# Reshaping a nanobody's interface with YhbY

The target is the ribosome assembly RNA-binding protein YhbY from Sporosarcina.

Target sequence: MLTNKQKSFLRGESNRLQPLVHIGKSGLTESVITQIEEALEAKELIKVTILQNCDQDKNEIAAKLEEQVGIEVVQVIGKIIVLYKESVEKKRIELP

Starting nanobody, numbered sequentially along the chain: QVQLQESGGGLVQPGGSLRLSCAASGFGSGDLTSSWVRQAPGEGREWVSSIVVKNGWTYYADSVKGRFTIARDNVKNTLYLLMDSLKSDDTAVYYCAKKFYDRRTGKRIEYWGQGTQVTVSS

Predicted starting complex, target first:
Amino acid sequence: MLTNKQKSFLRGESNRLQPLVHIGKSGLTESVITQIEEALEAKELIKVTILQNCDQDKNEIAAKLEEQVGIEVVQVIGKIIVLYKESVEKKRIELP
Amino acid sequence: QVQLQESGGGLVQPGGSLRLSCAASGFGSGDLTSSWVRQAPGEGREWVSSIVVKNGWTYYADSVKGRFTIARDNVKNTLYLLMDSLKSDDTAVYYCAKKFYDRRTGKRIEYWGQGTQVTVSS
């Protein structure tokens, strides 16, 4: 549950990140969600790319990710979704 | 068992407004997400908007952003879609969908209404 100030901070932190997970033709599957959750536990802040062959609406994907426990959608821009989740094992990012 | 009933559709001129309602009965306690999806004649279903219960955040398809507003009334257990600046491309049957977490099975279940027709023509 991020405040607007915290989202703004995370958008700035994400600018230098490279996409880590790709969503392809099959869309947002359980396998992809599992990959995303593993990446978030490792990094806390990640970029996800929606590939050209994915017909699923980027905002629909964002809504489904927001539904997941602990996942926060920081930004949806172009074919990129920026996600945050606090790590269970090792907190990396100090939020303002 | 959750049952959903849409209402508020009708014939409207371009530039007009409508408010769709989706009344839910037989409620589930594990509300997750409520959505509007539409289907134009001869086309597949198109997601329109969702509201996520945990934080109240709303999401919209780019085609409706700035024109449509999704809202919930938790007291009346009703989902709304406020549609402004309607265009002929908005002509479709509009369905509400609600996703719940079923504590008995541990699974997510999605319920759909029967739909309400929106027609935008001059």
């Amino acid at each position: 549950m991020l405040t607007n100030k915290q989202k703004s901070f995370l958008r700035g932190e994400s600018n230098r990140l490279q996409p880590l997970v790709h969503i392809g033709k099959s869309g947002l599957t359980e396998s992809v969600i599992t990959q995303i959750e593993e990446a978030l536990e490792a990094k806390e802040l990640i970029k996800v790319t929606i590939l050209q062959n994915c017909d699923q609406d980027k905002n629909e994907i964002a809504a489904k990710l927001e539904e997941q426990v602990g996942i926060e959608v920081v930004q949806v821009i172009g074919k990129i979704i920026v996600l945050y989740k606090e790590s269970v094992e090792k907190k990396r990012i100090e939020l303002p | 068992q959750v049952q959903l009933q849409e209402s508020g559709g009708g014939l409207v001129q371009p530039g007009g407004s409508l408010r769709l309602s989706c009344a839910a009965s037989g409620f589930g306690s594990g509300d997750l997400t409520s959505s509007w999806v539409r289907q134009a004649p001869g086309e597949g279903r198109e997601w329109v908007s969702s509201i996520v219960v945990k934080n109240g955040w709303t999401y919209y398809a780019d085609s409706v952003k700035g024109r449509f507003t999704i809202a919930r009334d938790n007291v009346k257990n009703t989902l709304y879609l406020l549609m402004d600046s309607l265009k002929s491309d908005d002509t479709a049957v509009y369905y509400c969908a609600k996703k719940f977490y079923d504590r008995r099975t541990g699974k997510r279940i999605e319920y759909w209404g029967q739909g309400t027709q929106v027609t935008v023509s001059s």

Every structure and outcome here is computed, not measured in an assay.

## CDR1 and the CDR2 aromatics

For this binder, tyrosine in place of Leu32 in CDR1 is predicted to hinder binding. The leucine rests against Glu67, on a helix of the target. The tyrosine variant cannot be placed reliably, so the contacts offer no explanation, and the starting design remains the parent sequence.

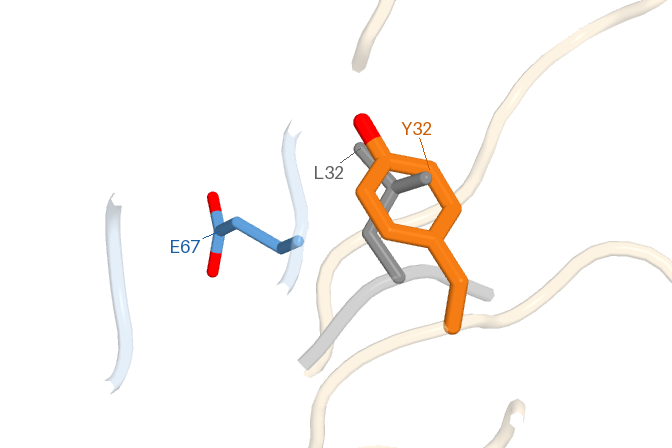
Tyrosine in place of Leu32 near target Glu67, with the old side chain gray, the new one orange and the target blue. Each close-up shows one of several predicted models, with close polar atoms joined by dashes; only those that persist from model to model count as bonds in the text.

Looking at histidine in place of Thr33 together with isoleucine in place of Tyr59, the computed verdict is strongly unfavorable. In the parent sequence, Thr33 in CDR1 hydrogen-bonds to target Glu67, while Tyr59 in CDR2 covers target Ala62, Ala63 and Glu66 and hydrogen-bonds to the last. The variant has no dependable pose, and neither change can be singled out.

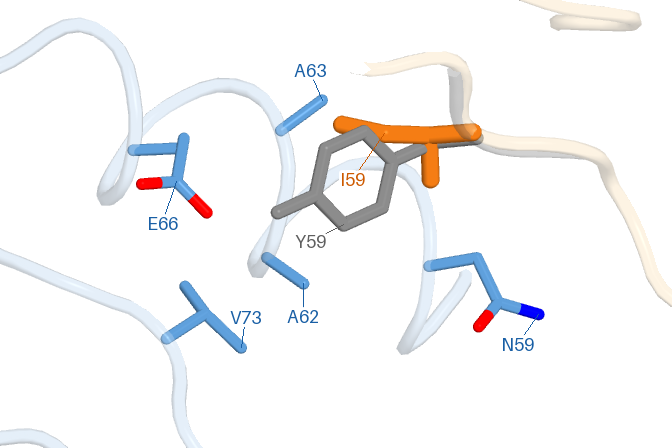
Isoleucine in place of Tyr59, overlaid on the parent's pose beside target Ala62, Ala63 and Glu66.

With glutamine in place of Trp57 and arginine in place of Tyr59, the target is expected to be engaged less well than by the parent sequence. Both CDR2 rings go, including the tryptophan that lies against target Lys7 and Glu66. Arginine might seem a natural partner for that glutamate, but the variant's position is too uncertain to show any pairing.

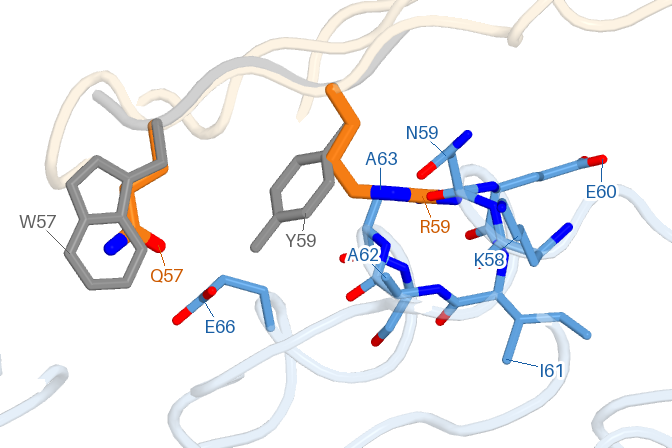
Glutamine in place of Trp57 and arginine in place of Tyr59, overlaid on the parent's pose near target Ala62, Ala63 and Glu66.

## Polar groups in CDR2 and CDR3

When aspartate is introduced in place of Asn55, along with serine in place of Arg108, the modelled complex is about as tight as before. In CDR2, Asp55 gives up a hydrogen bond to target Glu66, touches target Met1 and Glu66, and sits near the like charges of target Glu66 and Glu72. In CDR3, Ser108 loses the salt bridge to target Glu67. The contacts do not explain why this is tolerated, and neither change is kept.

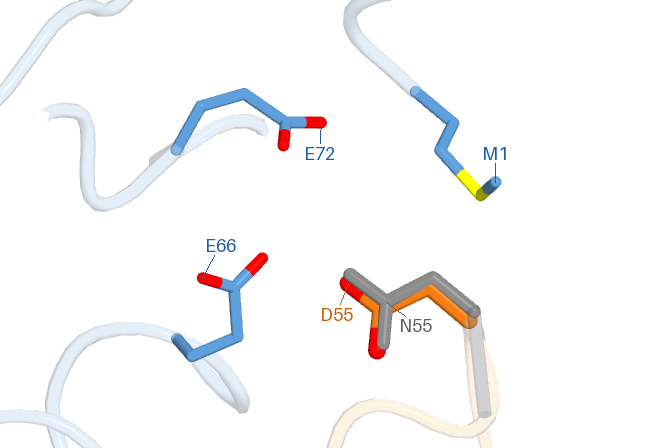
Aspartate in place of Asn55, with target Met1, Glu66 and Glu72.

In the next trial, phenylalanine in place of Tyr59 is predicted to be binding-neutral. The ring still covers target Ala62, Ala63 and Glu66, but the hydroxyl's hydrogen bond is gone, as is a salt bridge from binder Asp62 to target Lys58. I infer that the ring matters more than its hydroxyl. The parent sequence keeps tyrosine.

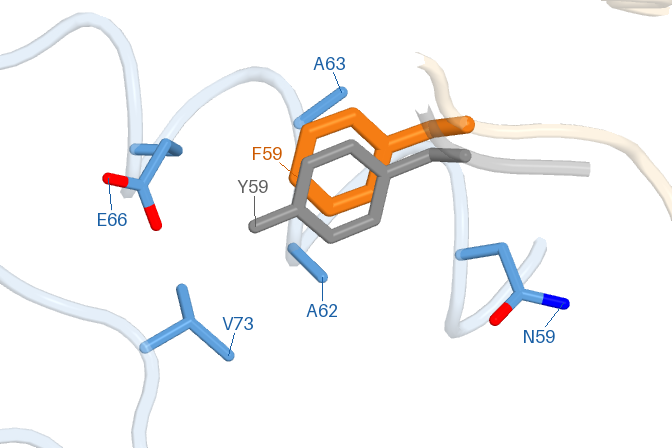
Phenylalanine in place of Tyr59, beside target Ala62, Ala63 and Glu66.

For arginine in place of Lys99 in CDR3, the computed verdict is favorable. Both side chains form a salt bridge with target Glu67, and binder Val52 now touches that glutamate too. Arginine's broad, flat guanidinium may suit the carboxylate well enough to outweigh approaching the positive target Lys64. Arg99 is carried forward.

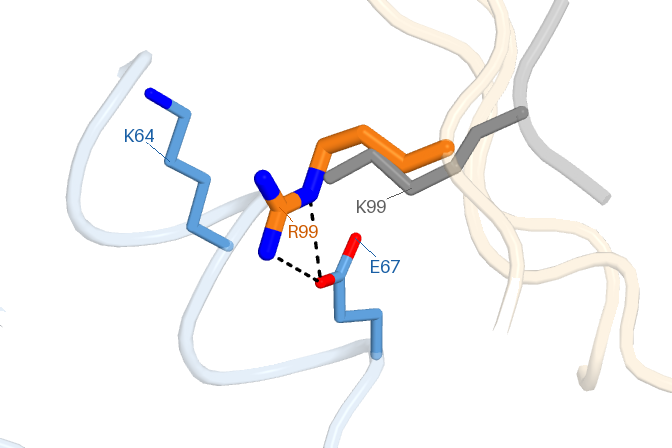
Arginine in place of Lys99, with target Lys64 and Glu67.

With arginine in place of Lys54 and asparagine in place of Trp57, the target is predicted to be engaged far better than by the parent sequence. Arg54 retains hydrogen bonds to the target backbone at Glu66 and Ile71 and leans on target Val69, though it lacks lysine's bond to target Gln68 and salt bridge with Glu66. Asn57 exchanges tryptophan's packing for a hydrogen bond to target Glu66. A small amide plausibly suits that carboxylate better than a bulky indole, but the trial cannot divide the credit. Both CDR2 changes join the parent sequence.

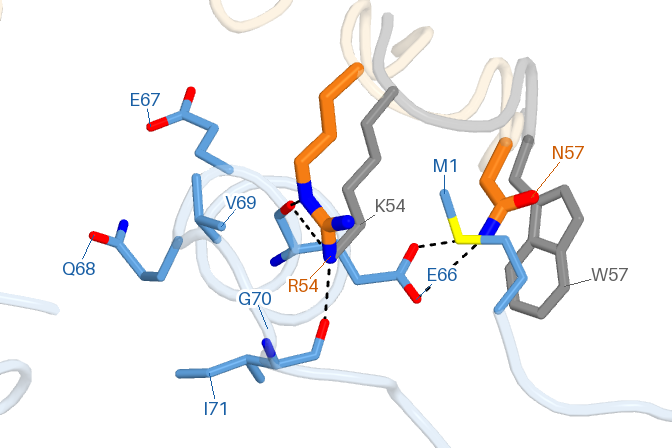
Arginine in place of Lys54 and asparagine in place of Trp57, along the target from Glu66 to Ile71.

When proline goes in place of Arg108, the complex is expected to be about equally tight. Salt bridges to target Glu30 and Glu67 and a hydrogen bond to target Gln68 disappear, while binder Lys107 settles against target Glu30. For all its contacts, this arginine seems dispensable, although it stays in the parent sequence.

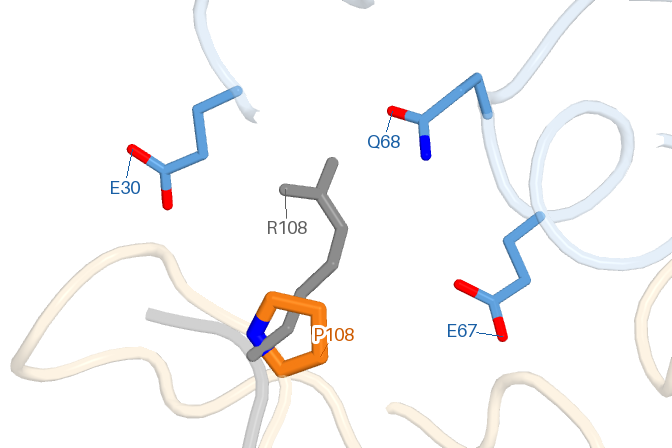
Proline in place of Arg108, with target Glu30, Glu67 and Gln68.

For this binder, tryptophan in place of Asn57 with tyrosine in place of Arg108 greatly hinders predicted binding. Trp57 lies against target Lys7 and loses asparagine's hydrogen bond to target Glu66, while Tyr108 only grazes the arginine's former partners. Since losing Arg108 is tolerated in other trials, I suspect position 57, but the tyrosine could carry its own cost.

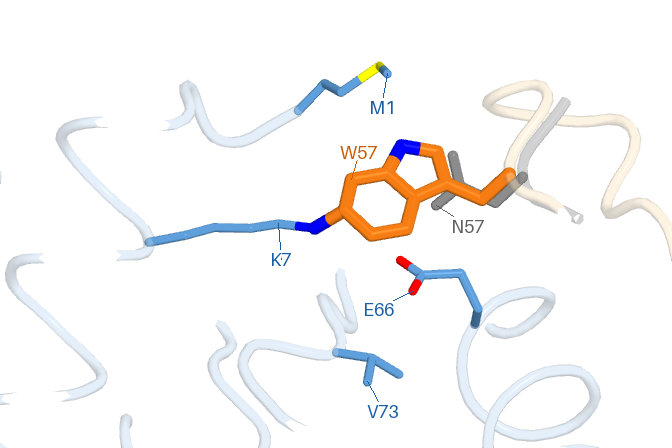
Tryptophan in place of Asn57, near target Met1, Lys7 and Glu66.

Looking at isoleucine in place of Val52, again with tyrosine in place of Arg108, the modelled verdict is unfavorable. In CDR2, valine touches target Ala63 and Glu66, whereas the larger isoleucine touches only the alanine. Tyr108 hydrogen-bonds to target Gln68 but cannot form salt bridges. Either change could be responsible, and both are dropped.

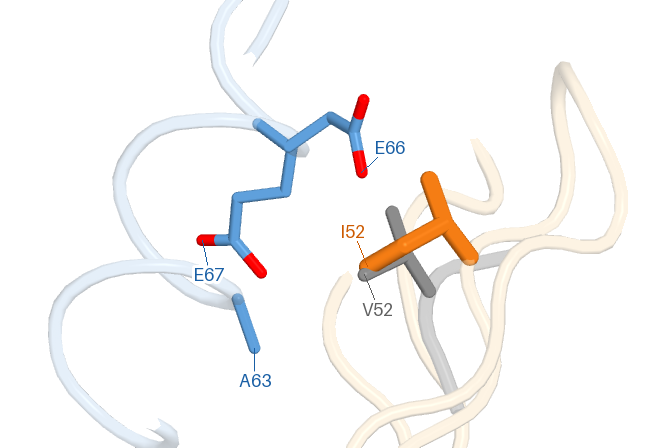
Isoleucine in place of Val52, with target Ala63, Glu66 and Glu67.

## CDR1 and the acidic patch on the helix

With proline in place of Ser29, the target is expected to be engaged about as well as by the parent sequence. Neither residue makes lasting contact with the target from this part of CDR1, which probably explains the indifference. Serine stays.

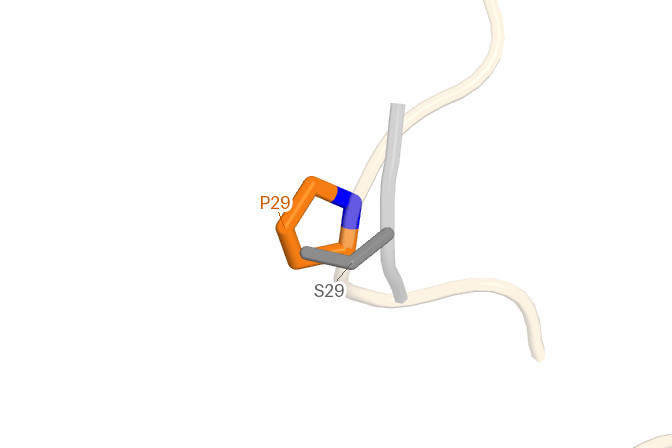
Proline in place of Ser29, with no target residue near enough to draw.

When isoleucine in place of Leu32 is combined with aspartate in place of Asn55, the predicted complex is much weaker. Ile32 still touches target Glu67. Asp55 again replaces a hydrogen bond to target Glu66 with a negative charge near target Glu66 and Glu72. Repulsion is tempting as an explanation, yet the same aspartate is tolerated alongside Ser108 in the starting design. Either its cost depends on the surrounding sequence, including the remodelled CDR2, or the branched isoleucine contributes.

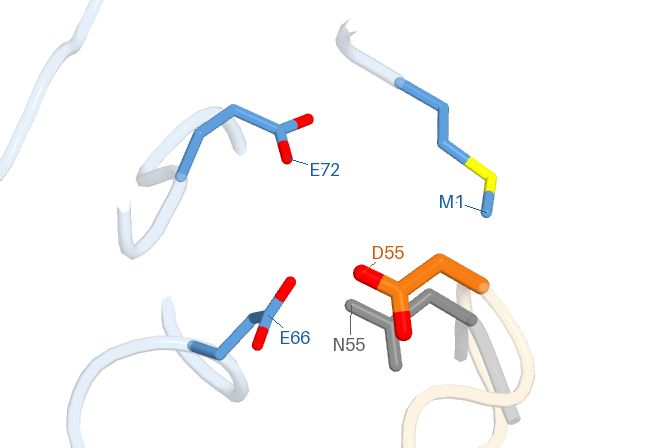
Aspartate in place of Asn55, beside target Met1, Glu66 and Glu72.

Arginine in place of Thr33 is predicted to hinder binding. It turns a hydrogen bond with target Glu67 into a salt bridge and reaches target Ala63, so the contacts alone do not account for the loss. Perhaps the long side chain crowds a glutamate already paired with binder Arg99.

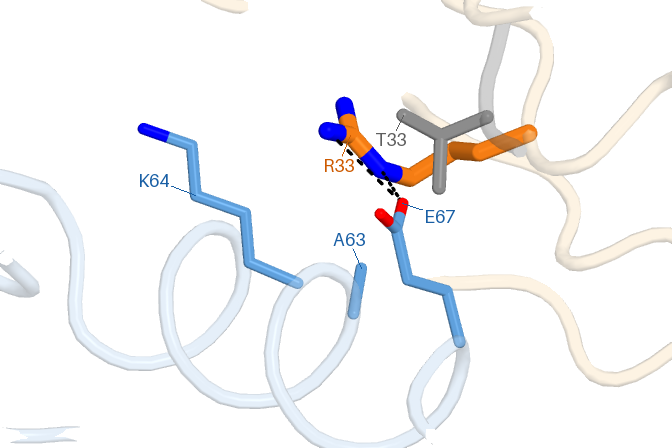
Arginine in place of Thr33, with target Ala63, Lys64 and Glu67.

For glutamate in place of Arg99, the computed verdict is strongly unfavorable. Reversing the charge creates a salt bridge with target Lys64 but sacrifices the one with target Glu67. The nanobody shifts, and its Leu32 also comes away from that glutamate. Of the two target charges, Glu67 appears to be the one to satisfy.

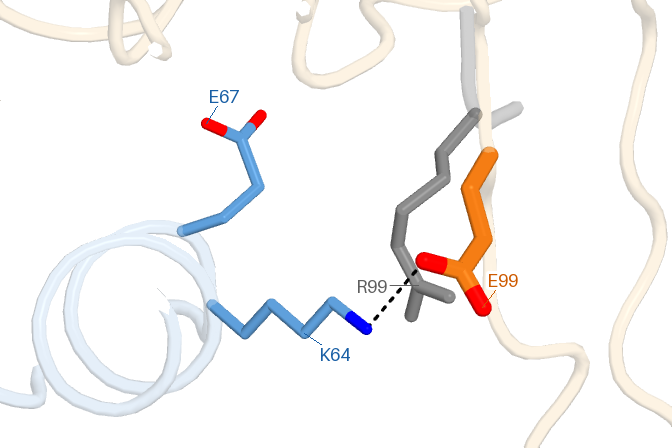
Glutamate in place of Arg99, with target Lys64 and Glu67.

With serine in place of Thr33, the target is predicted to be engaged better than by the parent sequence. Serine preserves both the hydrogen bond and the packing with target Glu67, and elsewhere binder Tyr59 merely loses touch with target Asn59. No new contact explains the gain, though shedding a methyl group may let the hydroxyl sit more comfortably. Ser33 is carried forward.

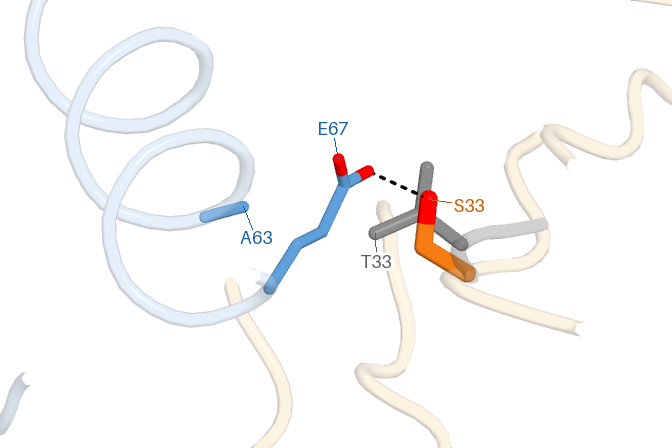
Serine in place of Thr33, with target Ala63 and Glu67.

## The basic residues of CDR3

When arginine is introduced in place of Lys107, the modelled complex is essentially no tighter or weaker. Lysine has no stable partner, and arginine only brushes target Glu30, suggesting a peripheral position. The parent sequence is unchanged.

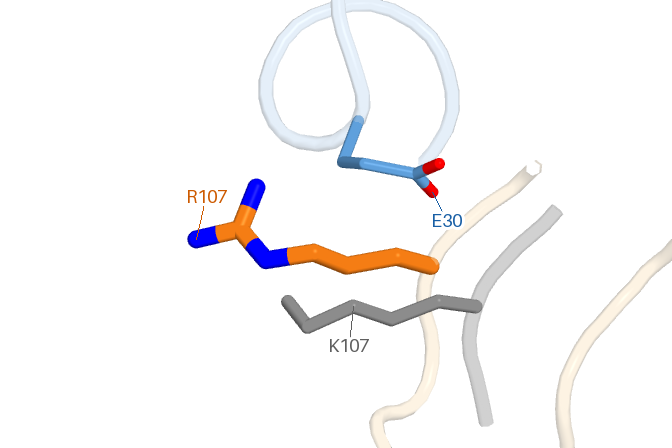
Arginine in place of Lys107, near target Glu30.

For this binder, threonine in place of Ser33 with histidine in place of Arg99 is expected to hinder binding. Thr33 makes the same contacts as serine. The mostly uncharged histidine reduces the salt bridge with target Glu67 to a hydrogen bond, while binder Glu110 pairs with target Lys64. Restoring threonine already undoes a predicted gain, so histidine's share of the loss is uncertain.

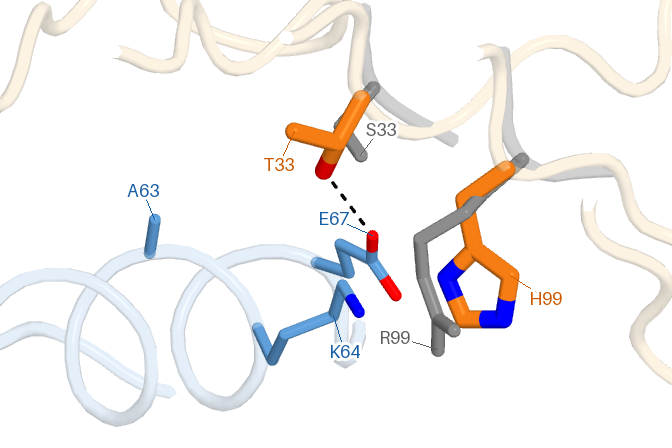
Histidine in place of Arg99 and threonine in place of Ser33, with target Ala63, Lys64 and Glu67.

## The alanine patch on the helix

Looking at methionine in place of Tyr59, the predicted verdict is unfavorable. Methionine touches target Ala62, Ala63 and Glu66 but loses the hydrogen bond to that glutamate. Phenylalanine loses the same bond without penalty in the starting design, so a rigid, flat ring probably fits over these small alanines better than a flexible chain does.

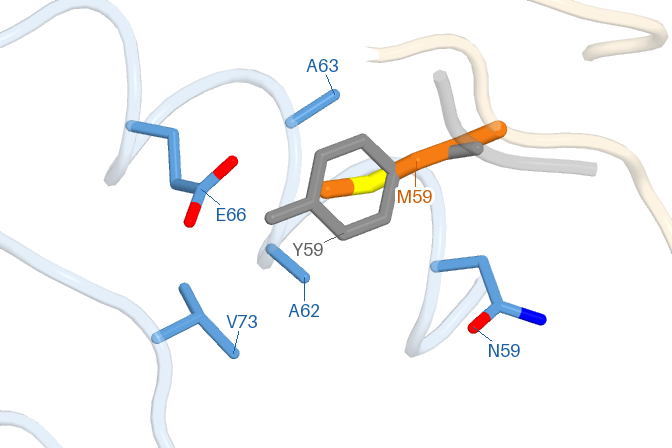
Methionine in place of Tyr59, beside target Ala62, Ala63 and Glu66.

## The whole interface

The best design carries serine in place of Thr33, arginine in place of Lys54, asparagine in place of Trp57 and arginine in place of Lys99. It is predicted to bind far better than the starting nanobody, and its interface is modelled with confidence.

Final sequence: QVQLQESGGGLVQPGGSLRLSCAASGFGSGDLSSSWVRQAPGEGREWVSSIVVRNGNTYYADSVKGRFTIARDNVKNTLYLLMDSLKSDDTAVYYCAKRFYDRRTGKRIEYWGQGTQVTVSS

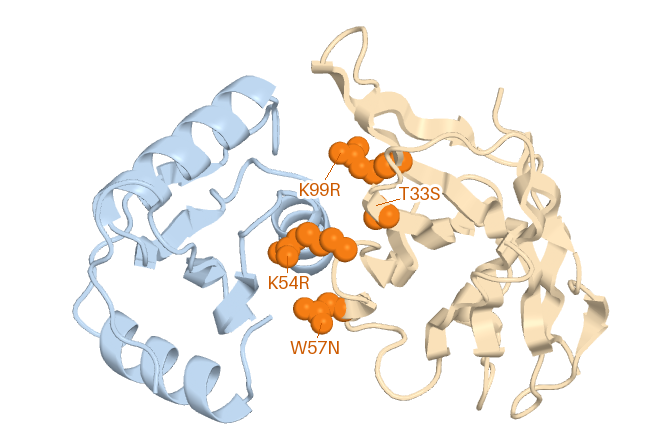
The final complex, with the target pale blue, the binder pale orange and the changed side chains as orange spheres.

The predictions favor a binder that surrounds the target's helical Glu66 and Glu67 with hydrogen-bond donors and well-placed positive charge. Facing target Glu67, they prefer arginine at binder position 99 and a small serine at 33, with Leu32 alongside. Around target Glu66, they favor binder Arg54 and Asn57, supported as a pair. In the final model, the asparagine bonds to that glutamate, while the arginine holds the target backbone at Glu66, Gln68 and Ile71 and forms a salt bridge with target Glu72.

Binder position 59 does best with an aromatic ring over target Ala62 and Ala63, and Val52 packs nearby. Framework residues Trp47 and Tyr60 meet the target around its Asn59, though no trial tests them. Binder positions 29, 107 and 108 tolerate the single changes tried.

The predictions discourage tyrosine at binder position 32, arginine at 33, methionine at 59 and especially a negative charge at 99. Tryptophan at 57, aspartate at 55, isoleucine at 32 or 52 and tyrosine at 108 are suspect only from paired changes. Even on this acidic surface, a new salt bridge does not guarantee better predicted binding.